Designing a nanobody against a STAS domain-containing protein

The target is a STAS domain-containing protein from Symmachiella: MLELATGWQLQVENSTDWIFVRIEKIGTESVLPPLAESLWSLGEQQQIQRFILEVANPVWMTSYLIGQLILLHKRANLEGGTLRLCGLSDDNHSVLRRMGLGDRFPNHASREDAVMGHMPSKPR

The starting nanobody, numbered sequentially rather than by an antibody scheme, is: QVQLVESGGGLVQAGGSLRLSCAASGSVVSRSVGGWYRQAPGKQRELVAAITISGRTEYADSVKGRFTISRDNAKNTVYLQMNSLKPGDTAVYYCNLSRRAGGFTITYWGQGTQVTVSS

Every structure and binding outcome described here is computed rather than measured.

What's the predicted verdict on V33I+A50P+G103L+T107I? Unfavorable: much weaker binding, so the starting sequence remains the working design. In the binder's CDR3 loop, I107 keeps the backbone hydrogen bonds to target L10 and V12 but cannot make threonine's side-chain bond to Q9. Binder L103 leans on target P33, I33 trades target L2 for its neighbors, and P50 still meets target M1. No single replacement can be blamed.

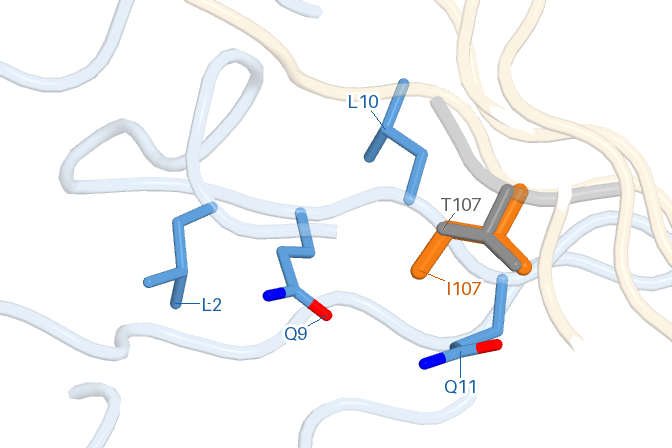
T107I beside target Q9, L10 and Q11, with the old side chain gray, the new one orange and target residues blue. Here and below, any dashes link polar atoms that lie close in one sampled model; only those that persist from model to model count as bonds in the text.

With R99Y+G102H+F104Y+Y108W, is the binder predicted to become less sticky? No, about equally sticky, and the mutant is set aside. Binder Y104 fills the same largely hydrophobic site as phenylalanine, among target W8, L10, L32, P33, L35 and S38, adding a hydrogen bond to the P33 backbone. Binder H102 rests against target S38, W108 extends to target N14 and Q46, and Y99 only grazes the surface. The added contacts bring no net gain.

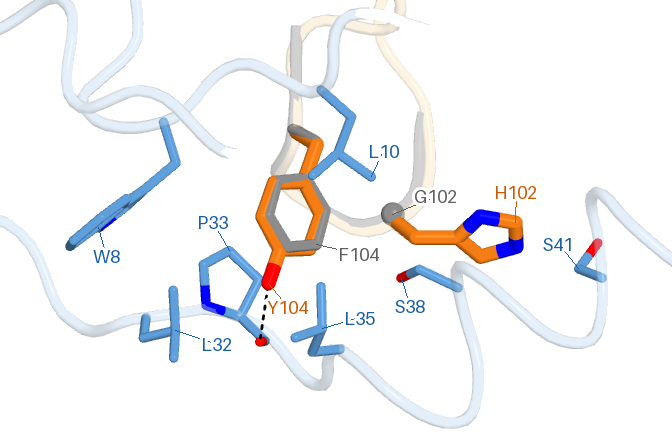
F104Y and G102H with target W8, L10, L32, P33, L35 and S38.

In what direction, if any, would R31K+T52Y+F104M+T105V move predicted binding? Sharply downward, so the working design stays. The mutant cannot be placed reliably on the target. Binder positions 31 and 52 had little contact to lose, but methionine removes the ring at 104, and valine removes the T105 hydroxyl that bonded to the target L4 backbone. These CDR3 changes are plausible causes, though neither is tested alone.

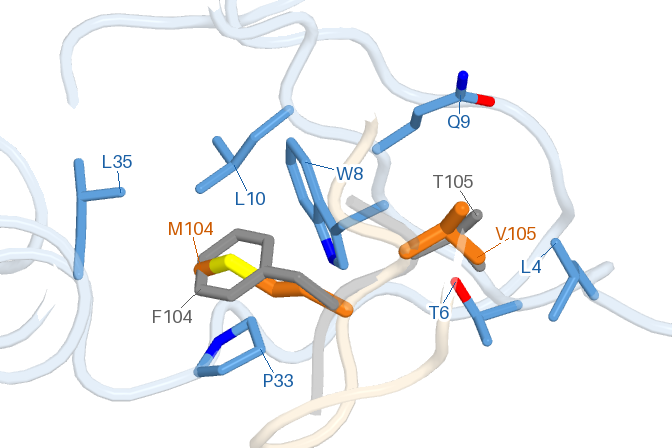
F104M and T105V near target L4, W8, Q9, L10 and P33.

Is S98D+G103A expected to weaken or strengthen the binder's grip? It weakens it greatly, leaves the binding position uncertain and is dropped. Binder S98 only brushed target L4, and G103 only brushed W8 and P33, so lost contacts explain little. Aspartate may put a charge too near a hydrophobic surface, or the loop may need glycine's backbone freedom beside F104.

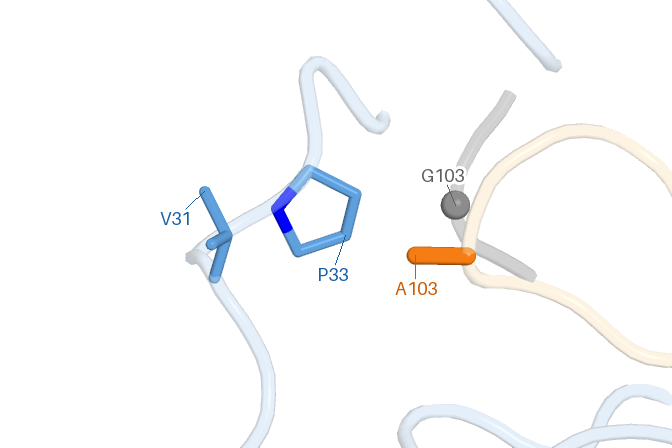
G103A near target V31 and P33.

How does the prediction judge A50D+F104L? Unfavorably: binding is weaker, and neither replacement is kept. Binder L104 still reaches target W8, L10 and P33 but loses L32, L35 and S38, which suggests that leucine is too small for this site. In CDR2, the charged D50 loosens the contact alanine had with target M1. A new hydrogen bond from binder S54 to target E3 does not make up the difference.

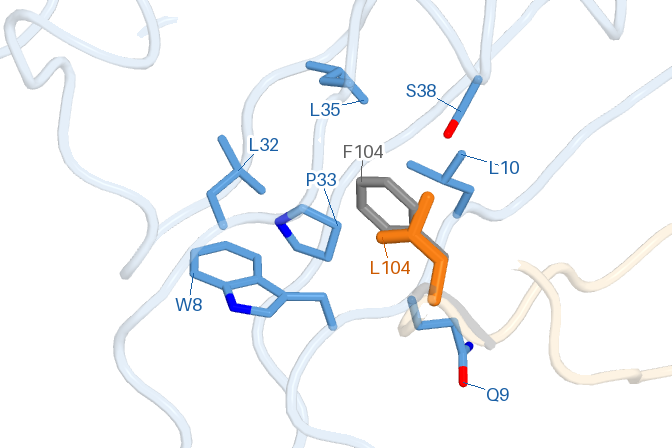
F104L among target W8, L10, L32, P33, L35 and S38.

Does E58D+R99Y+G102R+T107L make the modelled binder less sticky? No, it becomes stickier, and this mutant is now the working design. Where glycine offered almost nothing, binder R102 reaches along a target helix, forming a salt bridge with E37 and a hydrogen bond to S41. Binder L107 gives up the hydrogen bond to target Q9 but lies against Q9 and Q11, with its backbone pairing intact. Binder D58 and Y99 make little or no contact, while the unchanged Y108 gains hydrogen bonds to target N14 and Q46. The arginine is an appealing explanation, but the credit belongs to the set.

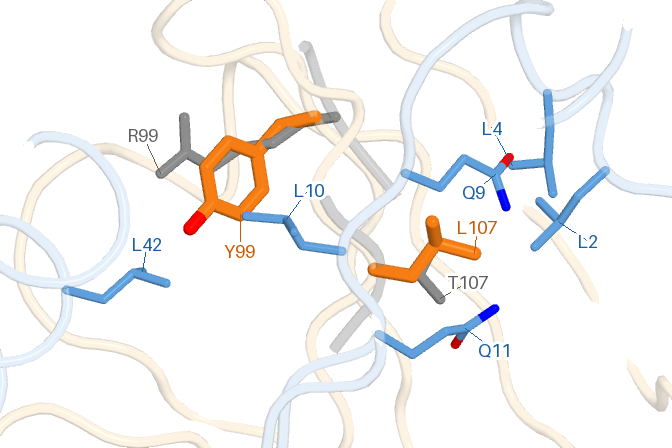
T107L and R99Y with target L4, Q9, L10, Q11 and L42.

Which way, if at all, does D58F+Y108H shift computed binding? Steeply downward, with no dependable binding position, so the working design is retained. Binder D58 had no lasting contact, whereas Y108 lay against target V12 and hydrogen-bonded to N14 and Q46. The smaller histidine ring probably cannot span that site, although the bulky F58 may also interfere.

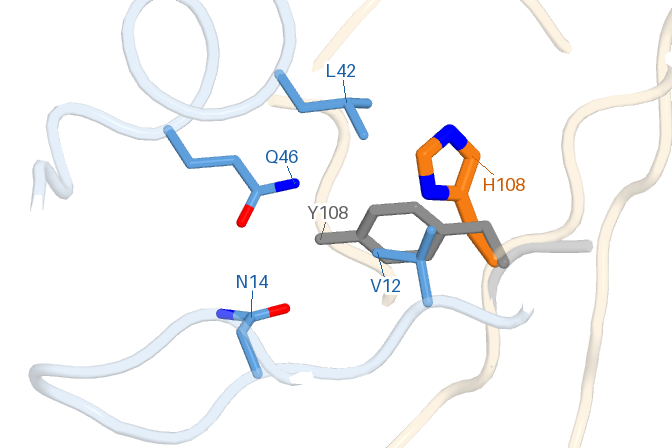
Y108H, laid onto the earlier design's pose, beside target V12, N14, L42 and Q46.

Would N96M+L107V loosen or tighten the predicted grip? Neither: it is essentially unchanged, and the mutant is not adopted. Binder position 96 stays clear of the target with either side chain. Binder V107 no longer reaches target Q9, but keeps the Q11 contact and the backbone bonds to L10 and V12. The strand pairing here seems to matter more than the length of the side chain.

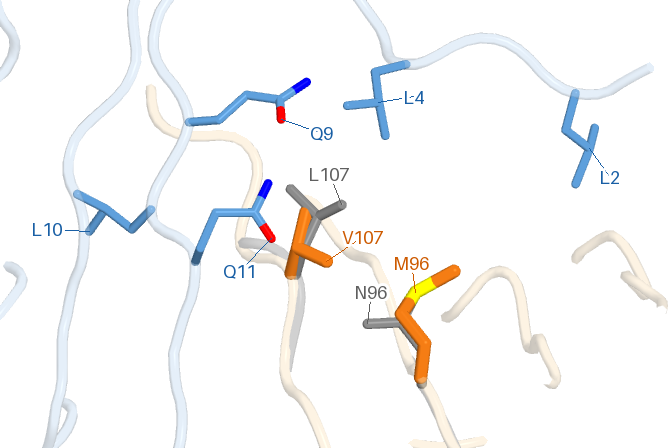
L107V and N96M with target Q9, L10 and Q11.

What's the computed verdict on T52Y+Y108W? Favorable: stronger binding, and both replacements enter the working design. In CDR2, Y52 reaches target L2 and hydrogen-bonds to its backbone, where threonine made no lasting contact. Binder W108 keeps touching target V12 and Q46 but loses tyrosine's hydrogen bonds, so a broad ring may count for more here than a hydroxyl. Each replacement appeared earlier in a mutant that brought no gain, which shows how much the accompanying changes can matter.

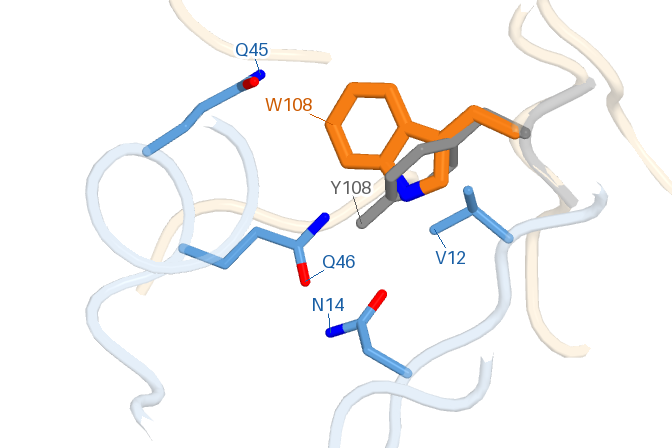
Y108W beside target V12, N14, Q45 and Q46.

With R102Y+F104R, should we expect a less sticky binder? Yes, far less sticky, and the mutant is discarded. The prediction finds no settled way for it to bind. Tyrosine at binder position 102 cannot form the salt bridge to target E37, while arginine at 104 would bring a charge into the hydrophobic site around target L10 and L35. Either mismatch could be costly.

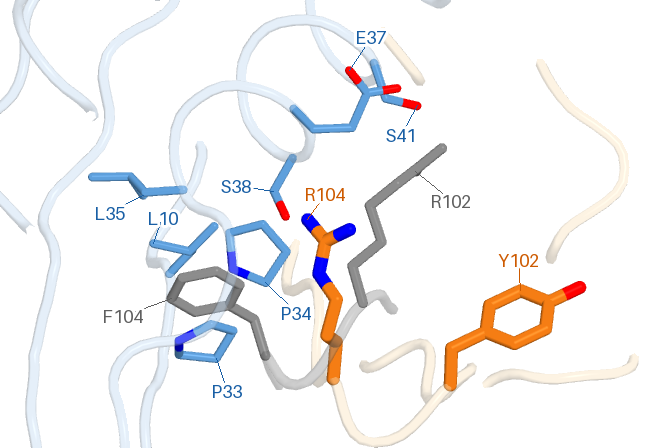
F104R and R102Y, laid onto the earlier design's pose, near target L10, L35, E37 and S41.

Where does G103L+W108N take predicted binding? Far downward, so the working design stands. The mutant's placement is unreliable. The small, polar asparagine at binder position 108 can hardly cover target V12 and Q46 as tryptophan did. Leucine also displaces binder G103, again raising the possibility that the loop needs a flexible backbone there.

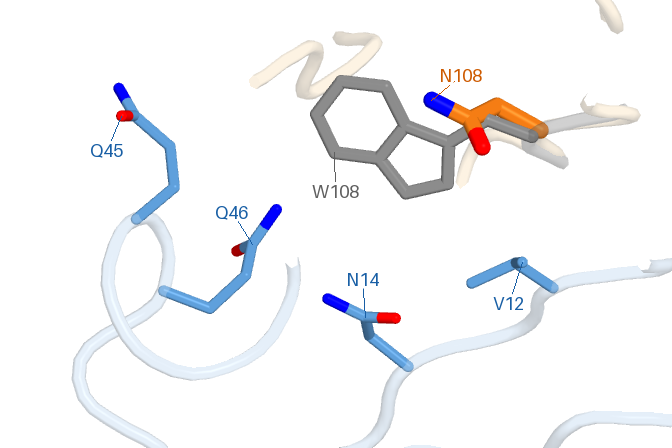
W108N beside target V12, N14, Q45 and Q46.

Does Y99L+T105V+L107T+W108Y weaken or strengthen the modelled grip? It weakens it, and the mutant is not kept. The binder shifts on the target, although positions 105 and 107 hold their backbone bonds. Binder V105 gains contact with target Q9 and I26, T107 loses Q9, Y108 exchanges target Q46 for L42, and L99 loses tyrosine's faint contacts. Intact strand pairing is apparently not enough, and the side chains may help set how the binder sits.

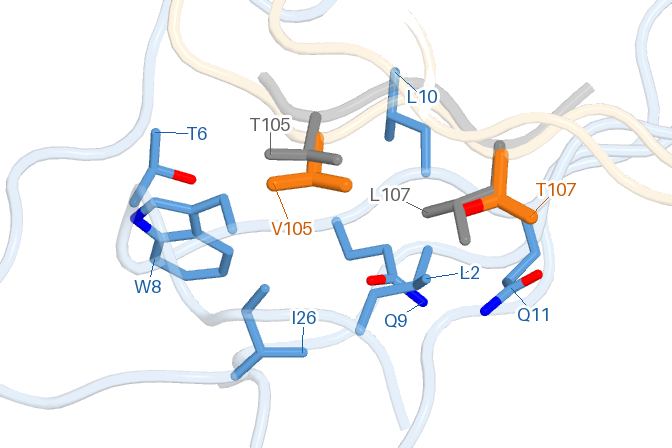
T105V and L107T with target W8, Q9, L10, Q11 and I26.

What do the predictions make of G103V+T105Y? They are unfavorable: much weaker binding with no trustworthy placement, so nothing is carried forward. Binder T105 paired through its backbone with target W8 and L10. A bulky tyrosine could crowd that pairing, and a branched valine could stiffen the loop at 103, but their effects cannot be separated.

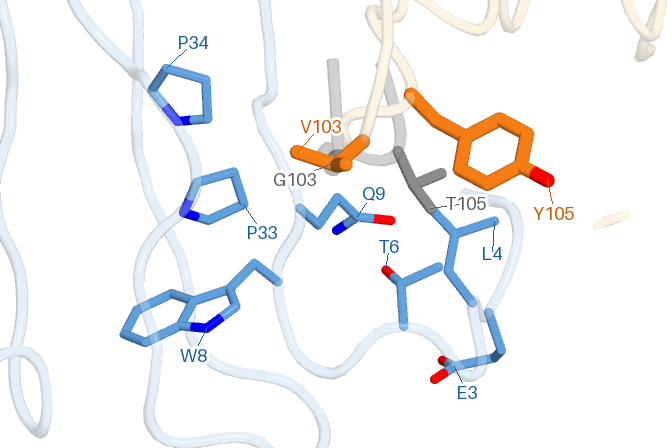
T105Y and G103V near target L4, T6, W8, Q9 and P33.

Is the Y52L+R102K mutant predicted to be less sticky? Yes, much less, and the working design is unchanged. Binder L52 loses tyrosine's hold on target L2. Binder K102 keeps a positive charge and still touches target S38, yet loses both the E37 salt bridge and the S41 hydrogen bond. Arginine's longer reach and forked tip may be what lets it engage both partners.

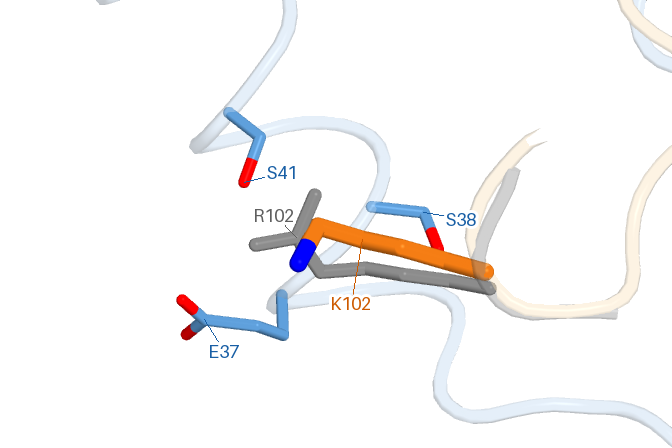
R102K beside target E37, S38 and S41.

In which direction, if any, would G34L+Y52K move computed binding? Upward, and the mutant becomes the working design. Neither binder L34, in CDR1, nor K52 touches the target steadily, and tyrosine's bond to target L2 is gone, so their own contacts do not explain the gain. Elsewhere, binder Q1 and V2 form hydrogen bonds with target Q46, perhaps through a small adjustment of the binder. Since Y52 can be spared here, R102K looks the likelier cause of the previous mutant's drop.

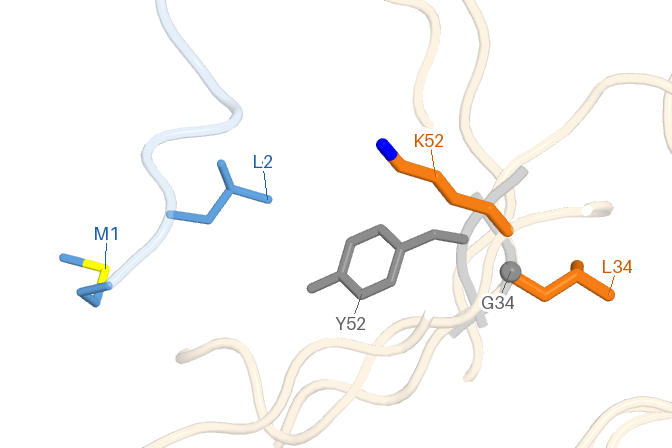
Y52K and G34L near target M1 and L2.

The best design overall carries G34L+Y52K+E58D+R99Y+G102R+T107L+Y108W. It has a confidently modelled interface and is predicted to bind far better than the start: QVQLVESGGGLVQAGGSLRLSCAASGSVVSRSVLGWYRQAPGKQRELVAAIKISGRTDYADSVKGRFTISRDNAKNTVYLQMNSLKPGDTAVYYCNLSYRARGFTILWWGQGTQVTVSS

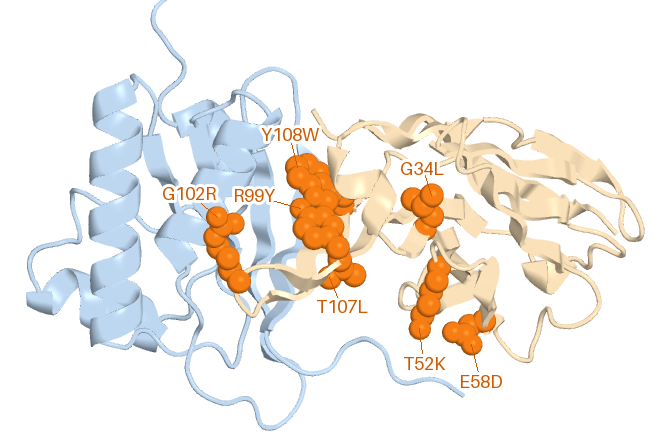
The final complex, with the target pale blue, the binder pale orange and the side chains that differ from the start as orange spheres.

For this target, the predictions favor a binder whose CDR3 lies along the target strand, with binder positions 105, 107 and 109 pairing through their backbones with target W8, L10 and V12. They favor threonine at 105, and leucine or valine at 107. Binder position 104 suits phenylalanine or tyrosine, filling the hydrophobic site around target W8, L10, L32 and L35. Position 102 suits arginine, facing target E37 and S41, and position 108 suits a large aromatic ring, tryptophan in the best design, against target V12 and Q46.

The predictions discourage a non-aromatic side chain at binder position 104, lysine or tyrosine at 102, a small polar residue at 108 and a bulky one at 105. They also favor keeping G103, since every mutant that replaces it fares much worse. Each of these preferences is inferred from replacements made in combination.